The site on NifW poses a problem of mixed chemistry: its helices expose leucine, valine and aromatic side chains among lysine, arginine and acidic groups. A binder has to cover the nonpolar surface while leaving those charges with a partner or with water.

Target sequence: MMTTAKTFAEFKTLTDTEDYLQFFGIAYDQGFVNVNRLHILKQFSKLIEEVDAAFPTLSETEKLEKYGQAFEEAYELFKTSSPLETKLFKVFQEKPKDVVFLKDLTK

Starting minibinder, 93 residues: SNKKIIMDEVLKKQAEKSAEGMANLMIKLVKKNPDLSEEEIEDLYEFAMSEFRKLFYFGLDDALSEEEMEKALKKIKKKIAKMVEKEIKKIKS

Predicted starting complex, target first:
Amino acid sequence: MMTTAKTFAEFKTLTDTEDYLQFFGIAYDQGFVNVNRLHILKQFSKLIEEVDAAFPTLSETEKLEKYGQAFEEAYELFKTSSPLETKLFKVFQEKPKDVVFLKDLTK
Amino acid sequence: SNKKIIMDEVLKKQAEKSAEGMANLMIKLVKKNPDLSEEEIEDLYEFAMSEFRKLFYFGLDDALSEEEMEKALKKIKKKIAKMVEKEIKKIKS
């Protein structure tokens, strides 16, 4: 068998954000995941609650297909906003500069 | 439901990895900005911890009580501070 079917039992064993990405076959940037893993997973959790409510009678296989779409959506949502790195970089741009050195006065 | 309980446990396990990600990002910024003073590095740390607190509440507010969250945040912030201080001492040796 060159491929194996994904199972709901296997899905339930996943623990790391990377495990979910690999399970669903989603290409990812490790640096992005390192910073955004909680955002991605929390959004995924919310999305699958919506899937279950909208599609209560899906088979496990069909449900996993919807979950994979939900995970990819959660990943892409935060990829278009880079909140932590961008916010941390802004610290240098927004901090008040109220110290004046004598050499600065000769500008 | 059983699925929510599983997701809550997954989110709890990822919190430490998020803290490590934050620490590594701060170290990266210090390395790229070698002229930062100790005061500027402390300001960066305090800002980063404020942002991490928001992330922690976003991810875990349904999984932990507020008391549990504050206790966990205190422990994680202490770990991050040790990691960042250790690496910054190597840089400024």

All structures and binding outcomes here are computed, and none has been measured. Each trial makes substitutions in the binder and is compared with the running best, initially the starting design.

Trial 1 concerns p.Gln14Glu and p.Leu25Val, both in helix 1: predicted binding holds. Binder Gln14 hydrogen-bonds to target Asp16, Thr17, Arg37 and the Thr15 backbone. Glutamate keeps bonding to Thr17 and forms a salt bridge with Arg37, but brings its charge near the target's acidic Asp16 and Glu18. The shorter Val25 loses target Leu84 while keeping Glu85 and Leu88. Gains and costs may cancel, and neither substitution is kept.

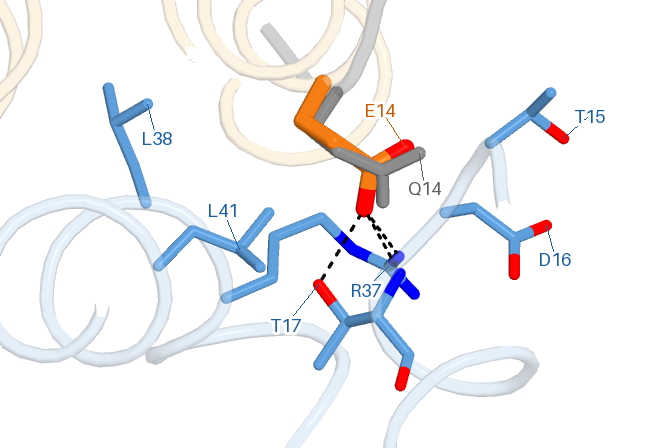
The p.Gln14Glu site, with the old side chain gray, the new one orange, and target residues including Asp16, Thr17 and Arg37 blue. The close-ups each come from a single predicted structure, whose polar contacts are dashed; the text follows the consensus of the predictions, so the two can differ.

In trial 2, the p.Leu25His, p.Glu51Arg mutant looks like a step backward in the prediction, and is dropped. Binder Leu25 lies against target Leu84, Glu85 and Leu88, while Glu51 in helix 2 pairs with target Lys87. The variant cannot be placed reliably, but a polar ring among leucines and a positive charge facing lysine are both plausible costs.

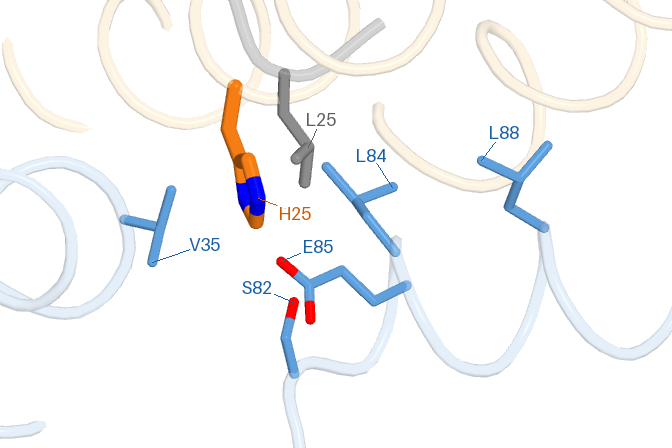
The p.Leu25His site with target Leu84, Glu85 and Leu88.

Trial 3 evaluates p.Leu44Trp and p.Phe58Gln in helix 2. Predicted verdict: a loss, so neither is kept. Binder Leu44 touches target Leu88, and binder Phe58 rests against target His39 and Lys42. The new contacts are uncertain. Tryptophan may be too bulky, or glutamine may cover less surface than the ring it replaces.

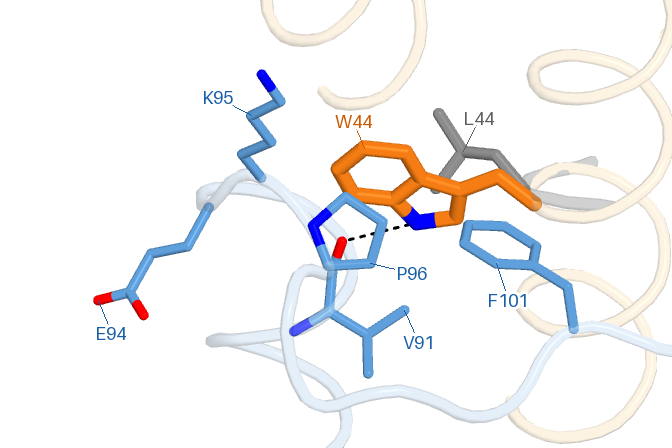
The p.Leu44Trp site, with the old binder overlaid on the new pose, near target Val91, Lys95 and Phe101.

Applied in trial 4, p.Glu40Asp and p.Leu44Tyr are predicted to be neutral for binding. In helix 2, binder Glu40 only grazes target Lys95, whereas aspartate forms a salt bridge with it. Binder Tyr44 trades target Leu88 for Val91, Phe92, Phe101 and Leu102, so an aromatic ring can apparently fit here. The added contacts bring no clear advantage, and the running best stands.

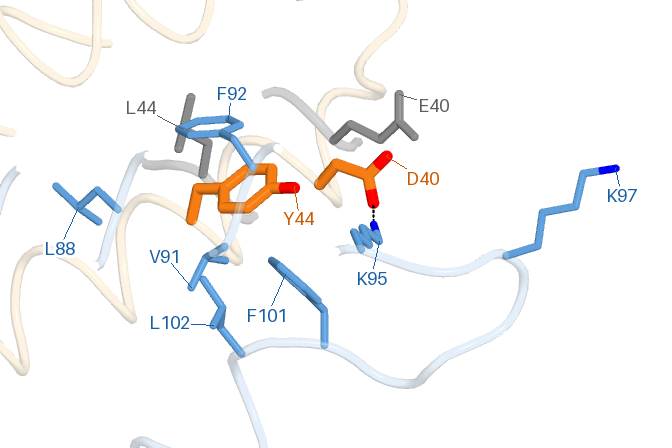
The p.Leu44Tyr and p.Glu40Asp sites with target Val91, Phe92, Lys95, Phe101 and Leu102.

Trial 5 concerns p.Gln14Tyr and p.Leu29Ile in helix 1: predicted binding worsens, and both are discarded. No dependable pose emerges. Tyrosine probably cannot reproduce the hydrogen bonds of binder Gln14, and isoleucine's branching may alter the fit that binder Leu29 has against target Leu88.

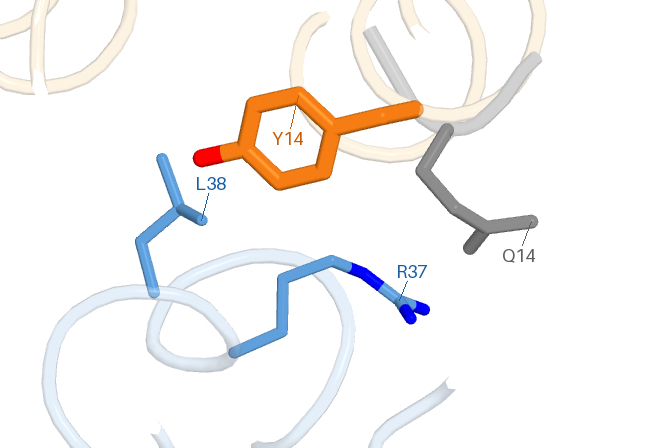
The p.Gln14Tyr site, with the old binder overlaid on the new pose, beside target Arg37 and Leu38.

In trial 6, the p.Phe58Met, p.Asp62Glu mutant looks like a setback in the model, and is set aside. Binder Phe58 and the loop residue Asp62 both engage target Lys42, one by packing and the other by charge. The replacements preserve nonpolar character and charge, respectively, so shape or reach may matter, though the new geometry is too uncertain to tell.

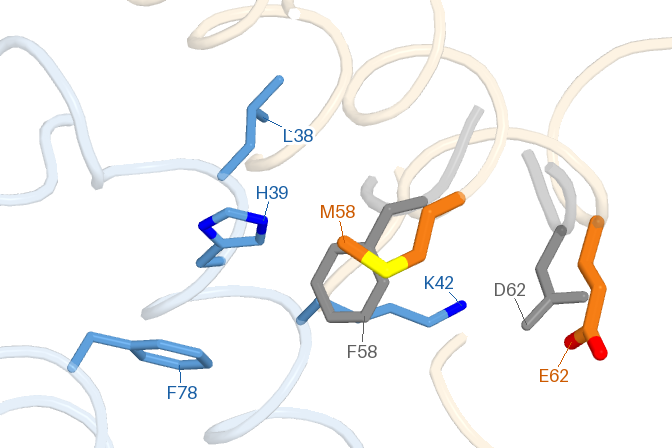
The p.Phe58Met and p.Asp62Glu sites with target Leu38, His39 and Lys42.

Trial 7 evaluates p.Lys3Arg and p.Leu55Phe. Predicted verdict: a slight loss, leaving the running best unchanged. Early in helix 1, binder Lys3 pairs with target Asp52 and touches Tyr67. In helix 2, binder Leu55 meets target Leu38 and His39. Arginine retains the charge and phenylalanine stays nonpolar, but both are larger. Crowding is only a guess without a trustworthy pose.

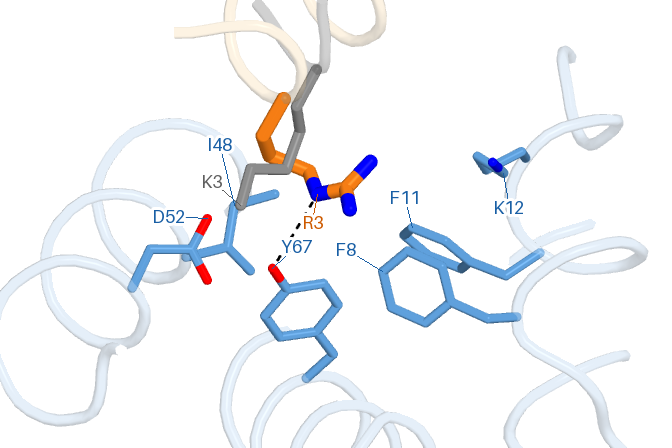
The p.Lys3Arg site with target Phe8, Ile48, Asp52 and Tyr67.

Applied in trial 8, p.Leu11Tyr and p.Asp62Gln are predicted to leave binding about the same. In helix 1, binder Leu11 contacts target Leu41 and Lys42; tyrosine keeps Leu41 and hydrogen-bonds to target Ser45. The uncharged Gln62 gives up the salt bridge to target Lys42. Elsewhere, binder Ile5 gains packing while Leu29 and Leu44 lose target Leu88. The lost bridge thus seems tolerable in this combination, but neither substitution is kept.

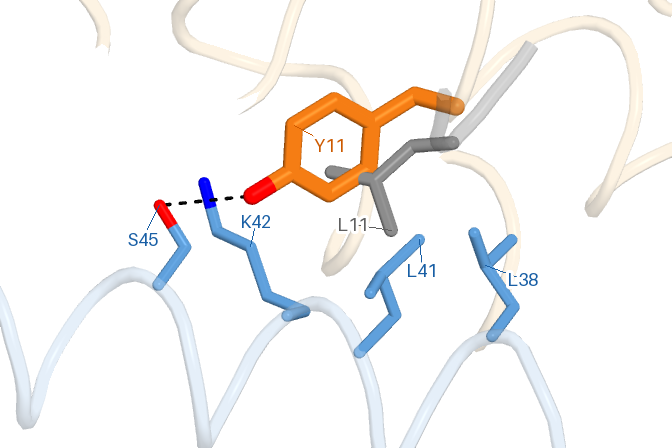
The p.Leu11Tyr site with target Leu41, Lys42 and Ser45.

Trial 9 concerns p.Gln14Asp and p.Leu25Ala: predicted binding worsens, and the pair is dropped. Both side chains are shorter than those tolerated in trial 1. Their placement is unresolved, but aspartate may fall short of target Thr17 and Arg37, and alanine may leave target Leu84 and Leu88 poorly covered.

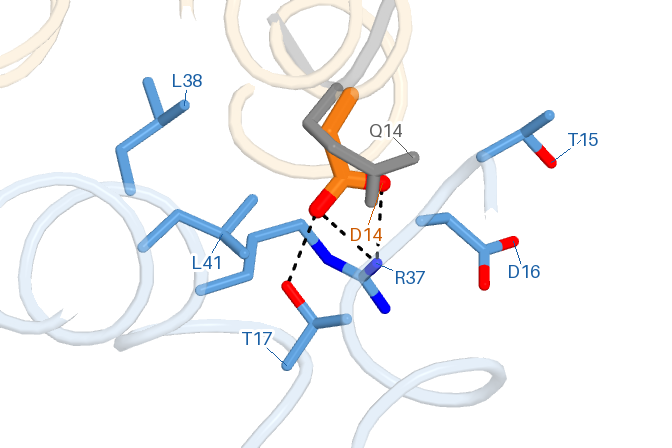
The p.Gln14Asp site with target Asp16, Thr17 and Arg37.

In trial 10, the p.Gln14Lys, p.Ser18Gln mutant looks weaker in the prediction, and is not retained. Lysine would bring a positive charge near target Arg37. One helical turn along, glutamine needs more room than binder Ser18 occupies against target Leu38. Either could hurt, and the model offers no firm arrangement to inspect.

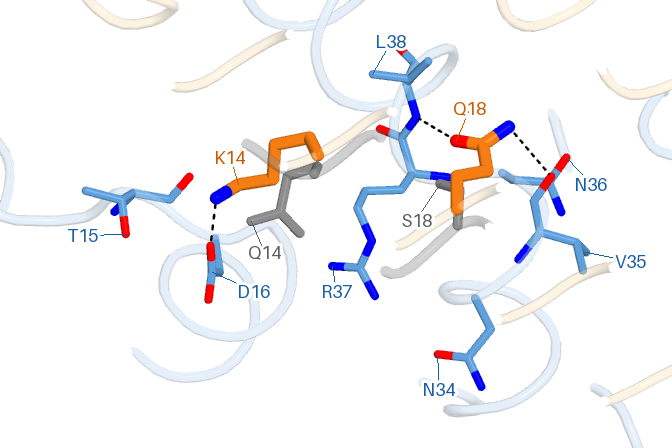
The p.Gln14Lys and p.Ser18Gln sites with target Asp16, Arg37 and Leu38.

Trial 11 evaluates p.Met22His and p.Gly59Ala. Predicted verdict: a large gain, and this variant becomes the running best. In helix 1, binder Met22 touches target Leu84; histidine keeps that contact and also reaches target Val35. In helix 2, binder Gly59 hardly meets target Lys42, whereas alanine packs against target Leu38 and its backbone hydrogen-bonds to Lys42. Binder Met7 and Ser18 gain contacts with target Tyr20 and Arg37, respectively, although binder Asp61 loses its bridge to Lys42. Fuller packing and alanine's greater preference for helices may both contribute, but the two substitutions cannot be credited separately.

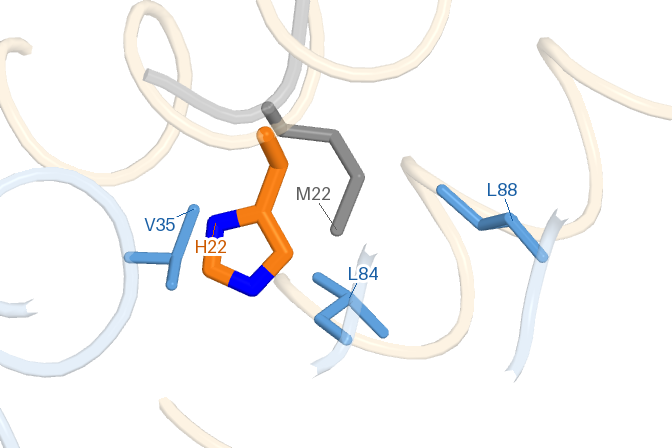
The p.Met22His site with target Val35, Leu84 and Leu88.

Applied in trial 12, p.Ile6Leu and p.Leu25Val are predicted to benefit binding, and both are carried forward. In helix 1 of the running best, Ile6 only brushes target Lys12, while leucine settles against it, plausibly using lysine's hydrocarbon stem as a packing surface. Binder Val25 retains the leucine's contacts with target Leu84, Glu85 and Leu88. Valine lacks the Leu84 contact in trial 1, which suggests that its fit depends on the surrounding design.

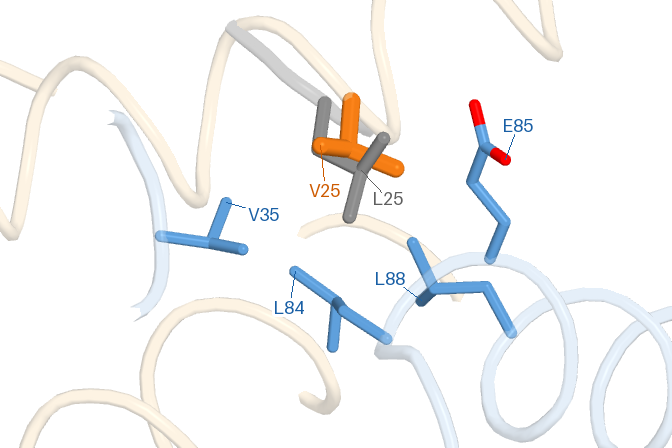
The p.Leu25Val site with target Val35, Leu84, Glu85 and Leu88.

Trial 13 concerns p.Lys3Leu and p.Gln14Glu: predicted binding improves slightly, and both join the running best. Binder Leu3 keeps the lysine's packing against target Phe8, Ile48 and Tyr67. It loses the salt bridge to target Asp52 but also removes a positive charge near target Lys63. Binder Glu14 again exchanges some hydrogen bonds for a salt bridge with target Arg37, with target Glu18 unfavorably close. Each change is a trade, which may explain the small margin.

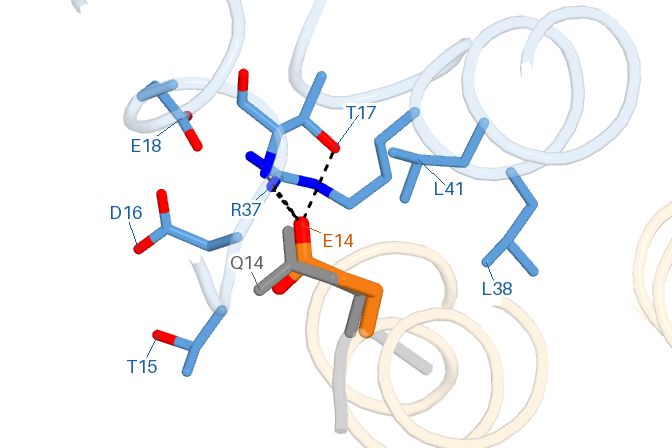
The p.Gln14Glu site with target Thr17, Glu18 and Arg37.

In trial 14, the p.Val10Phe, p.His22Phe mutant looks like a large step backward in the prediction, and is discarded. In helix 1, binder Val10 contacts target Thr15 and Leu41, and phenylalanine adds Asp16 and Tyr20. Binder Phe22 touches the same target residues as histidine. Meanwhile, binder Leu3, Met7 and Leu36 lose target Phe8, Tyr20 and Phe92, respectively, although other contacts form. Bulk at position 10 may shift the helix, or histidine's polarity may matter at 22; the contacts alone do not explain so large a drop.

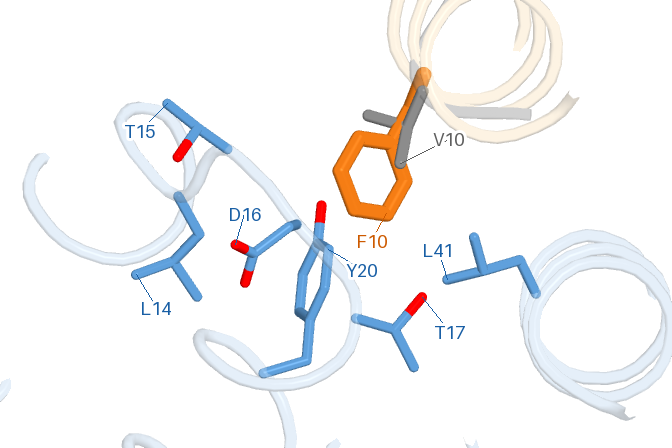
The p.Val10Phe site with target Thr15, Asp16, Tyr20 and Leu41.

The best design overall comes from trial 13 and is predicted to bind far better than the start. It carries p.Lys3Leu, p.Ile6Leu, p.Gln14Glu, p.Met22His, p.Leu25Val and p.Gly59Ala.

Final sequence: SNLKILMDEVLKKEAEKSAEGHANVMIKLVKKNPDLSEEEIEDLYEFAMSEFRKLFYFALDDALSEEEMEKALKKIKKKIAKMVEKEIKKIKS

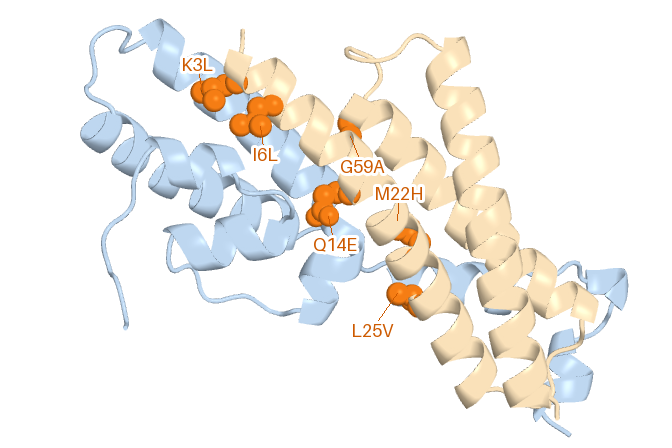
The final complex, with the target pale blue, the binder pale orange and side chains that differ from the start as orange spheres.

Against this target, the predictions favor moderately sized nonpolar side chains along binder helix 1. Leu3, Leu6, Met7, Val10 and Leu11 cover the surface around target Phe8, Lys12, Tyr20 and Leu41. Binder position 14 suits glutamate or glutamine, which reach target Thr17 and Arg37, with a small serine nearby at 18. The largest predicted gain comes with binder His22 and Ala59 together, against target Val35, Leu84 and Leu38.

Binder Val25, Leu29, Leu44 and Phe47 supply nonpolar cover for target Leu88, as binder Leu55 and Phe58 do around target His39. Binder Lys17, Glu51 and Asp62 offer opposite charges to target Asp16, Lys87 and Lys42.

Since substitutions come in pairs, the cautions apply to combinations. The predictions disfavor those with tyrosine, aspartate or lysine at binder position 14, histidine or alanine at 25, a reversed charge at 51, or no aromatic ring at 58, and most strongly the one with phenylalanine at both 10 and 22.